Minibinder variants against Streptomyces Immunity protein 35

The target was Immunity protein 35 from Streptomyces.

Target sequence: MTEVSATTEVRSEPESLTPLGHDEYVALLAEVVAESMPRLFAVVQEVGDREDGWVAAWGLAFEDRAEVLPYRGGVRMSLPSAEKALRYFGRGGDVRASLRWIGS

Starting binder sequence: DEREAILRRMRREVMAEGSPELQRTFSRRLARYLELKRMVREAEAYVAKHPGDSEELEKKIRILKRLMDAIYFKSRFLFKTFLEELRRR

This is the structural model for those sequences.
Amino acid sequence: MTEVSATTEVRSEPESLTPLGHDEYVALLAEVVAESMPRLFAVVQEVGDREDGWVAAWGLAFEDRAEVLPYRGGVRMSLPSAEKALRYFGRGGDVRASLRWIGS
Amino acid sequence: DEREAILRRMRREVMAEGSPELQRTFSRRLARYLELKRMVREAEAYVAKHPGDSEELEKKIRILKRLMDAIYFKSRFLFKTFLEELRRR
Repeated sequence: MTEVSATTEVRSEPESLTPLGHDEYVALLAEVVAESMPRLFAVVQEVGDREDGWVAAWGLAFEDRAEVLPYRGGVRMSLPSAEKALRYFGRGGDVRASLRWIGS
Repeated sequence: DEREAILRRMRREVMAEGSPELQRTFSRRLARYLELKRMVREAEAYVAKHPGDSEELEKKIRILKRLMDAIYFKSRFLFKTFLEELRRR
């Protein structure tokens, strides 16, 4: 049996063994970026029964922390989780705060 | 592989209690992780047999492993959110 094709094998190399080309690198890095993206959320404040509501802050939640930026300016907060933001935006008797997660 | 075992356990719990969308997401993420793991294993075996002539494959192995890390940690984050939602029911 001739070795030529050993099988004749195969001819296309397995994807795992092809050299890392520029286009492949860029695509893999884009996947890394997409997989590393934090979750975006808004902190919403409301009053009354369907009376009024607004965005008080935006935030990015990572596995182990959240960074929160008040919507109209103010001091950025680094918090252990997005839920902790509700402590700061839900003070004041008639105002209630909630999180709204954007995207998946 | 400890991370694979953890990913499989998370998928099993999501299959039992999660929405169809979350079930598909965890299944796809596990499948992609396993595909990357196979590619890394094959490339590492080749590099072991061809020392000194594998610089491009070593670069490839590094970025593949970075993607595996990213998939794993994002899956942990999604799973924590899933568990918190279950506790609120």

All structures and binding effects described here were computed, and none was measured.

Design 1. R32Y/K74L replaced two basic residues of the starting binder. Arg32, on helix 2, had formed a salt bridge with target Glu31, and Lys74, on helix 3, had hydrogen-bonded to the backbone of target Met37. In short, the prediction was much worse binding. No reliable pose emerged, and the starting design was kept. Losing two polar anchors probably explained this, though their effects were not separated.

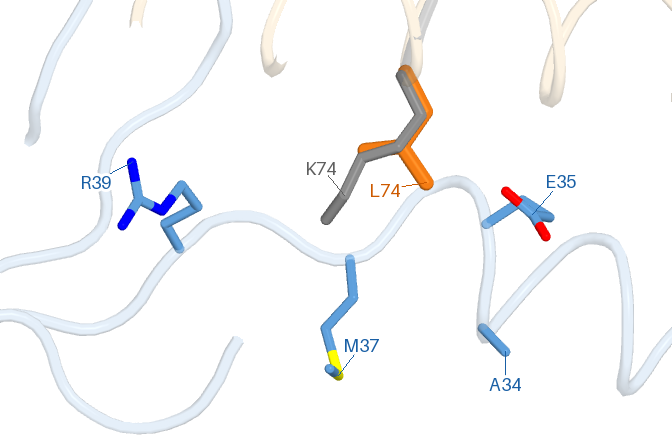
K74L, with the variant overlaid on the earlier pose, showing the old side chain in gray, the new one in orange, and target Ala34, Glu35, Met37 and Arg39 in blue. Throughout, dashed lines are the polar contacts of just the one model drawn; the text follows the consensus of the predictions, so the two can differ.

Design 2. K74F changed only the lysine that bonded to the backbone of target Met37. The computed verdict was a severely impaired binder relative to the start. The variant could not be placed with confidence. Phenylalanine has no side-chain donor for a backbone carbonyl, which suggested that hydrophobic bulk could not substitute for the lysine's hydrogen bond or charge.

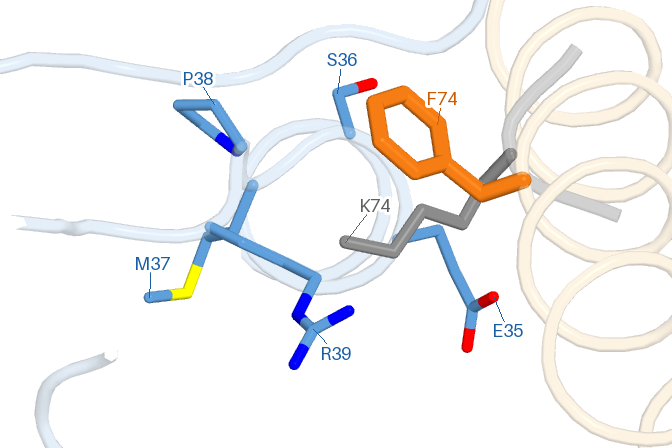
K74F beside the target stretch from Glu35 to Arg39.

Design 3. E56F/L57S/I71N altered helix 3, where Glu56 had grazed target Leu20, Leu57 had rested on target Leu17, and Ile71 had lain against target Glu35. The predicted affinity trailed far behind that of the starting design. The binding geometry became uncertain. Making two hydrophobic contact residues polar plausibly weakened the packing, although the new phenylalanine may also have contributed.

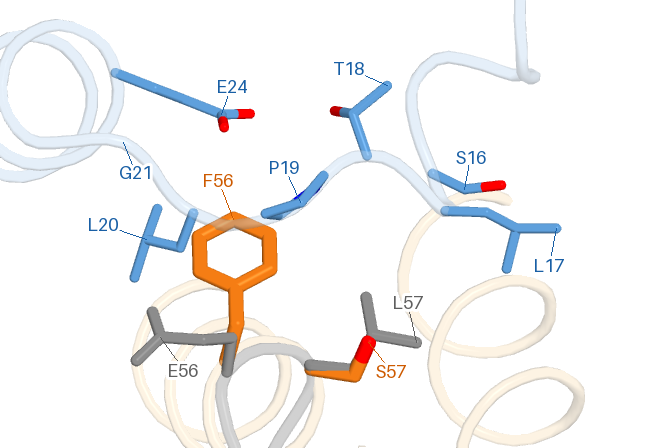
E56F/L57S overlaid on the earlier pose, near target Leu17, Leu20 and Glu24.

Design 4. R66V replaced a helix 3 arginine that only brushed target Val32. The variant was predicted to bind about as well as the start, which remained the best design so far. Val66 packed against Val32 and binder Ile63 reached target Tyr25, while binder Arg76 lost its packing against target Glu63. These small changes may have cancelled out.

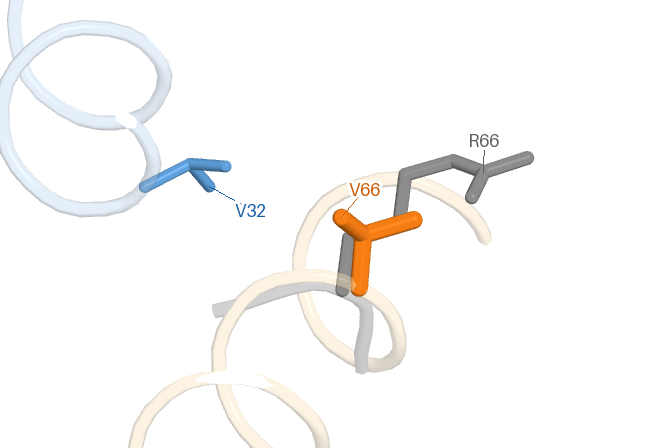
R66V next to target Val32.

Design 5. F77Y added a hydroxyl to the helix 3 ring that sat against target Arg39, Ala61, Phe62 and Glu63. With it in place, the binder roughly matched the start in predicted binding, and it was not kept. Tyr77 held all of those contacts except Ala61. The hydroxyl seemed to be tolerated without supplying anything useful.

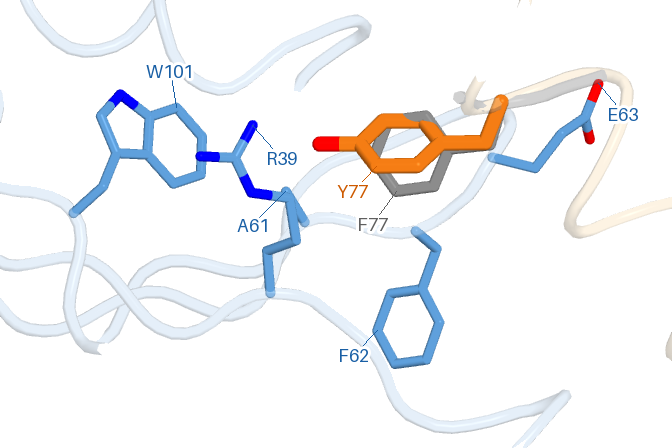
F77Y among target Arg39, Ala61, Phe62, Glu63 and Trp101.

Design 6. F77L/K80S replaced the same phenylalanine along with Lys80, which had formed a salt bridge with target Glu63. In brief, little change in binding was expected, so the start stood. Leu77 touched target Arg39, Ala61 and Phe62, while Ser80 had no lasting partner. Binder Leu67, Phe73 and Leu78 gained packing against target Glu35, Glu63 and Arg39, respectively, perhaps balancing the lost salt bridge.

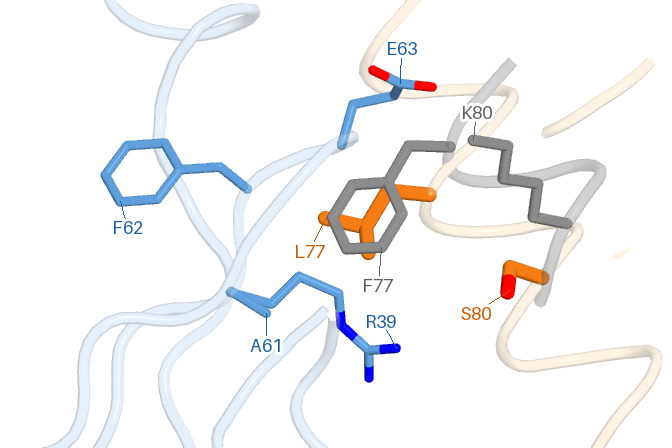
F77L/K80S with target Arg39, Ala61, Phe62 and Glu63.

Design 7. L67G removed a side chain in the middle of helix 3 that had packed against target Glu31 and Val32. The modelled verdict was an impaired binder compared with the start. No dependable pose was found. Glycine probably left a gap against the target helix, and it may also have loosened the binder's own helix.

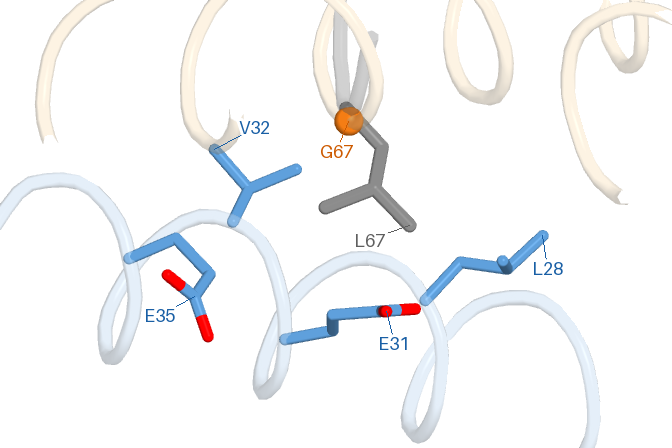
L67G opposite target Leu28, Glu31, Val32 and Glu35.

Design 8. F77L, this time alone, replaced the ring contacting target Arg39, Ala61, Phe62 and Glu63. Its predicted affinity exceeded that of the start, making it the best design so far. Leu77 kept those contacts, and binder Phe73, Leu78 and Glu84 gained packing against target Glu63, Arg39 and Glu83, respectively. The smaller side chain may have let its neighbors settle closer. Comparison with design 6 implied that K80S had cancelled this benefit.

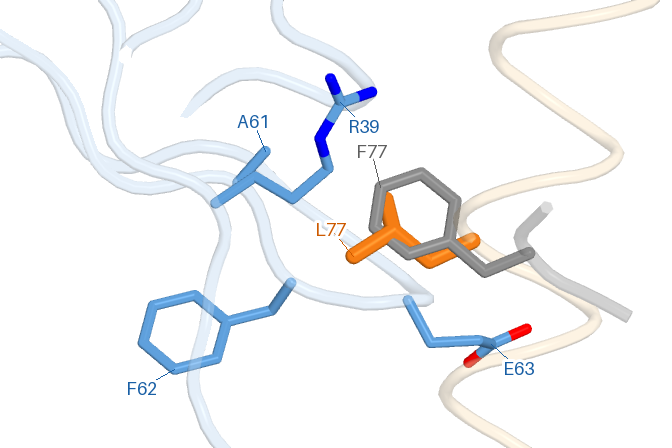
F77L against target Arg39, Ala61, Phe62 and Glu63.

Design 9. R32H, made on the F77L binder, replaced the arginine paired with target Glu31. This variant was predicted to be a far weaker binder than the best design so far. Its position on the target was unresolved. Histidine is shorter and mostly uncharged, so it probably could not sustain the salt bridge, a loss that may also have hurt design 1.

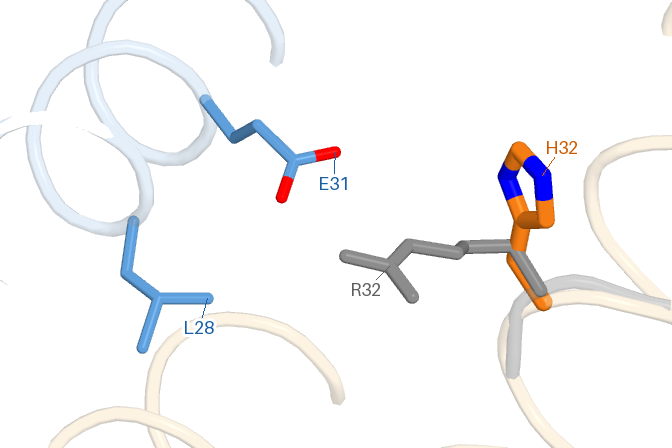
R32H overlaid on the earlier pose, with target Leu28 and Glu31.

Design 10. M39L/F73N/L78Q changed binder Met39, on helix 2 against target Glu15 and Ser16, along with Phe73 and Leu78, which lay against target Glu63 and Arg39, respectively. With these in place, the binder was predicted to underperform the best design so far. Leu39 and Asn73 kept the old partners, but Gln78 hardly reached Arg39. That weakened contact was a possible cause, though no replacement was isolated.

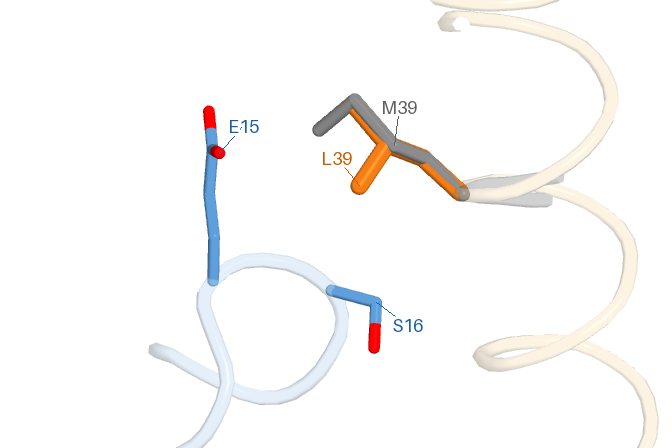
M39L beside target Glu15 and Ser16.

Design 11. R29S/F73W replaced Arg29, a helix 2 salt-bridge partner of target Glu35, and the phenylalanine resting on target Glu63. Put briefly, worse binding was predicted. Trp73 still touched Glu63, but Ser29 made no stable contact, and binder Lys74 lost its bond to the target Met37 backbone. These polar losses may have outweighed the relief of an unfavorable approach between binder Glu35 and target Glu15.

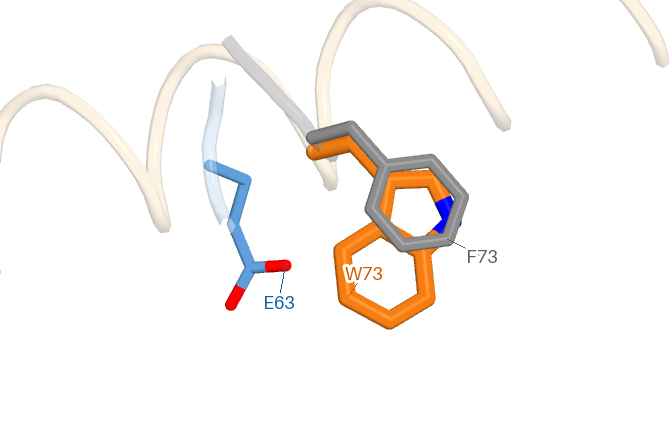
F73W next to target Glu63.

Design 12. E56G/T81I changed opposite ends of helix 3. In the F77L binder, Glu56 skimmed target Leu20 and Thr81 leaned on target Trp101. The computed verdict was an improved binder, and both replacements were carried forward. Gly56 formed a backbone-to-backbone hydrogen bond with Leu20, which binder Ile63 now also touched, and Ile81 packed against target Arg39 and Trp101. Glycine may have allowed a closer approach, while isoleucine offered the tryptophan more nonpolar surface. Either or both could have produced the gain.

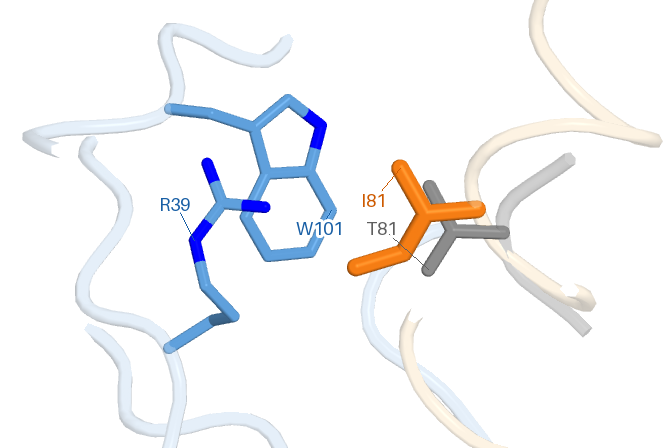
T81I with target Arg39 and Trp101.

Design 13. R11H/F73R/L78D replaced Arg11 on helix 1, which had no regular target contact, and Phe73 and Leu78, which packed against target Glu63 and Arg39. The predicted affinity surpassed that of design 12, and this became the best design so far. Arg73 formed a salt bridge with Glu63 and Asp78 formed one with Arg39, while His11 stayed unengaged. Binder Arg28 also paired with target Glu35 and binder Lys74 touched Arg39, though binder Lys80 lost its bridge to Glu63. Matching the target's charges was the likeliest explanation, but the individual contributions were unknown.

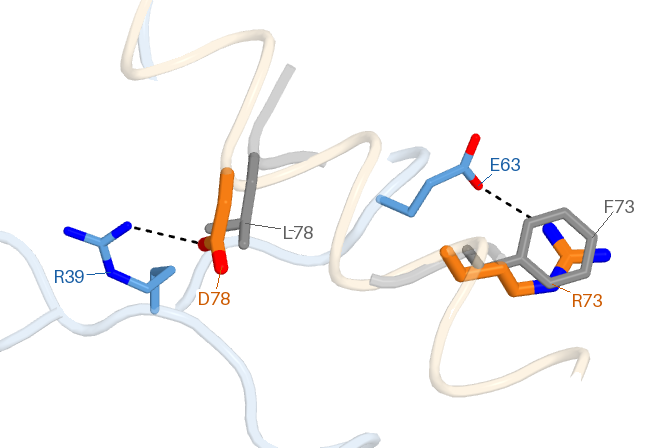
F73R/L78D with target Arg39 and Glu63.

Design 14. K74Y replaced the lysine that now both bonded to the target Met37 backbone and lay against target Arg39. The variant was modelled as a weaker binder than design 13. Tyr74 instead packed against target Glu35, Ser36, Phe62 and Glu63. Binder Ala70 lost contact with target Glu35, and binder Arg76 lost its packing and salt bridge with Glu63. As with K74F, a ring appeared to be a poor exchange for the lysine's amine.

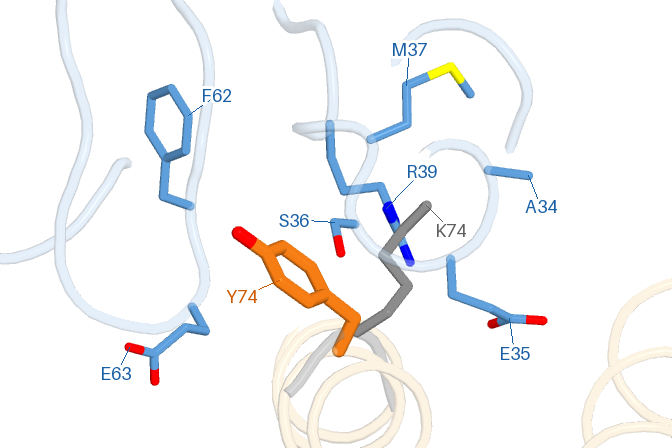
K74Y among target Glu35, Ser36, Met37, Arg39, Phe62 and Glu63.

Design 15. L67V shortened the leucine lying against target Glu31, Val32 and Glu35. With valine in place, the binder was predicted to be about level with design 13, which was retained. Val67 touched target Leu28, Glu31 and Val32. Taken with L67G, this suggested that the position needed a hydrophobic side chain but allowed some variation in size.

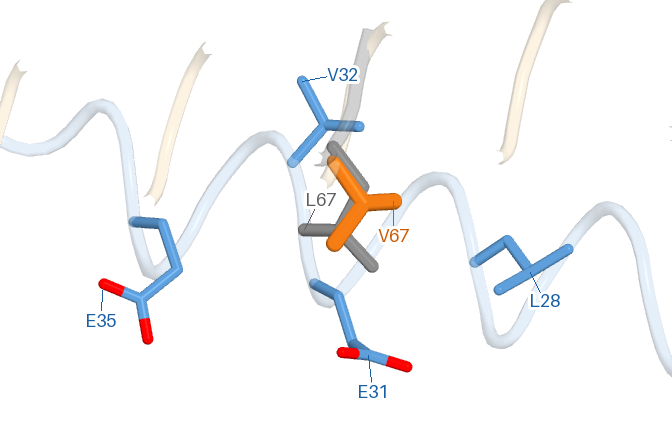
L67V facing target Leu28, Glu31, Val32 and Glu35.

Design 16. L64M/L77Y/D78Y replaced Leu64, which packed against target Leu28, Leu77, which contacted target Arg39, Ala61 and Phe62, and Asp78, the charge partner of Arg39. In short, binding was expected to be much worse than for design 13. Met64 scarcely met Leu28, Tyr77 touched only target Arg39 and Glu63, and Tyr78 packed against Arg39 with no salt bridge. Binder Arg76 also lost its hold on Glu63. Poorer packing and lost charge pairs probably acted together.

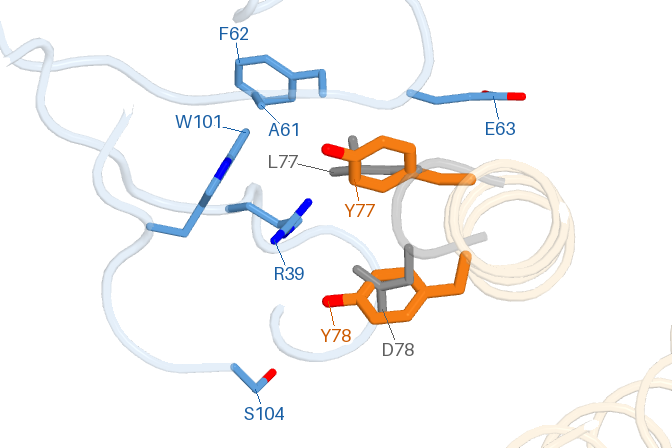
L77Y/D78Y near target Arg39, Ala61, Phe62, Glu63 and Trp101.

Design 17. L77E/I81Y/R87K changed the same Leu77, the isoleucine against target Arg39 and Trp101, and Arg87, which lacked a consistent partner. The predicted verdict was a greatly impaired binder relative to design 13. Glu77 lost target Ala61 and lay against target Glu63, and binder Asp78 lost its bridge to Arg39. Tyr81 kept the isoleucine's partners, and Lys87 remained free. An acid beside Glu63 was a plausible cause, although the tyrosine's bulk could not be excluded.

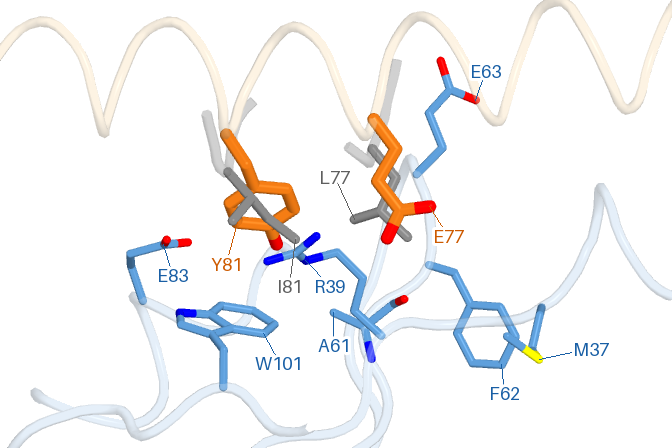
L77E/I81Y with target Arg39, Ala61, Phe62, Glu63 and Trp101.

Design 18. K60L/L77Q/I81A replaced Leu77 and Ile81, both against target Arg39, together with Lys60. That lysine had bonded to the backbones of target Glu15 and Thr18, touched target Leu20 and paired with target Glu24. The computed affinity fell far below that of the best design so far. The binder adopted a different pose, with its Leu60 against target Leu40, Trp58, Gly59, Leu60 and Leu69, while Gln77 and Ala81 made no persistent contact. Removing anchors at both ends of helix 3 probably undid the original arrangement.

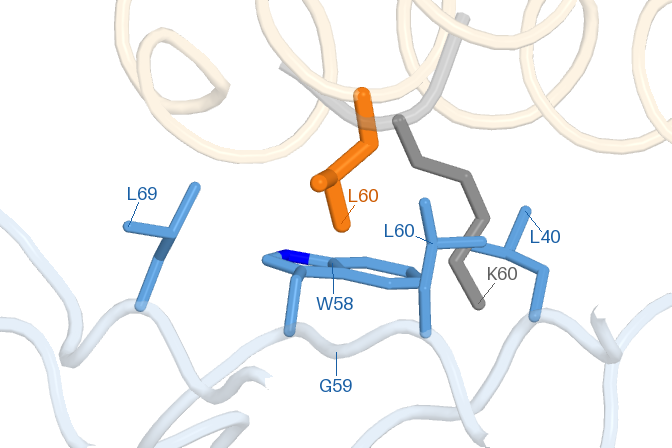
K60L, with the earlier binder overlaid on the variant's pose, near target Leu40, Trp58, Gly59, Leu60 and Leu69.

Design 19. K59R/K74R/L77W replaced Lys59, which grazed target Leu20, Lys74, which engaged target Met37 and Arg39, and Leu77, which sat on target Arg39, Ala61 and Phe62. The variant was predicted to bind more weakly than design 13. Arg59 stayed marginal, and Arg74 kept the backbone bond but not the Arg39 contact. Trp77 extended to target Pro38 and Glu63, while binder Ala70, Arg73 and Arg76 lost packing. The large ring may have held the helix away, though it was not tested alone.

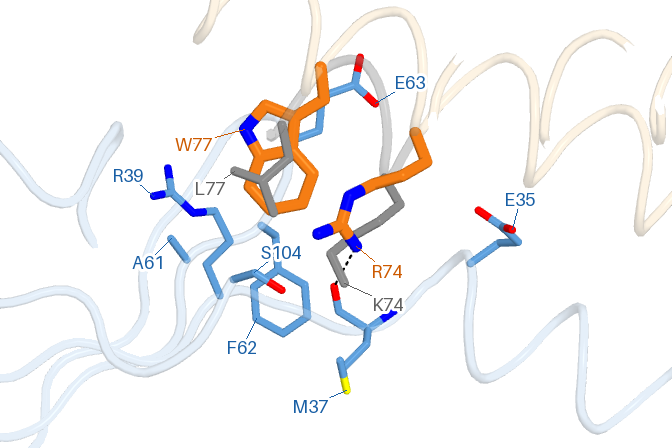
K74R/L77W among target Met37, Arg39, Ala61, Phe62 and Glu63.

The best design overall was design 13, carrying R11H/E56G/F73R/F77L/L78D/T81I. It was predicted to bind far better than the start, and its interface was modelled with confidence.

Final binder sequence: DEREAILRRMHREVMAEGSPELQRTFSRRLARYLELKRMVREAEAYVAKHPGDSEGLEKKIRILKRLMDAIYRKSRLDFKIFLEELRRR

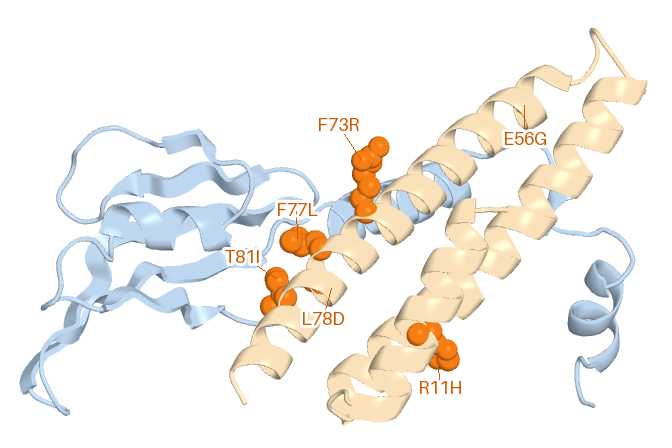
The whole final complex, with the target in pale blue, the binder in pale orange and the side chains that differ from the start as orange spheres.

The predictions favored a binder that laid hydrophobic helix 3 residues along the target and flanked them with complementary charges. Binder Leu57, Ile63, Leu64, Leu67 and Ile71 covered a target surface running from Leu17 to Glu35, with valine also acceptable at 67. Binder Arg32, paired with target Glu31, and binder Lys74, bonded to the target Met37 backbone, were the anchors best supported by single replacements. Binder Arg29 and Lys60, facing target Glu35 and Glu24, appeared useful but were changed only in combinations.

Around target Arg39, Ala61 and Phe62, the predictions preferred leucine to an aromatic ring at binder position 77. On evidence from grouped replacements, they also favored arginine at 73 facing target Glu63, aspartate at 78 facing target Arg39, isoleucine at 81 against target Trp101, and glycine at 56 beside target Leu20. The binder changes to avoid were losing Arg32, placing a ring at 74, stripping 67 to glycine and, less certainly, making 77 polar or very bulky. Touching more target residues did not by itself improve predicted binding when neighboring contacts were lost in exchange.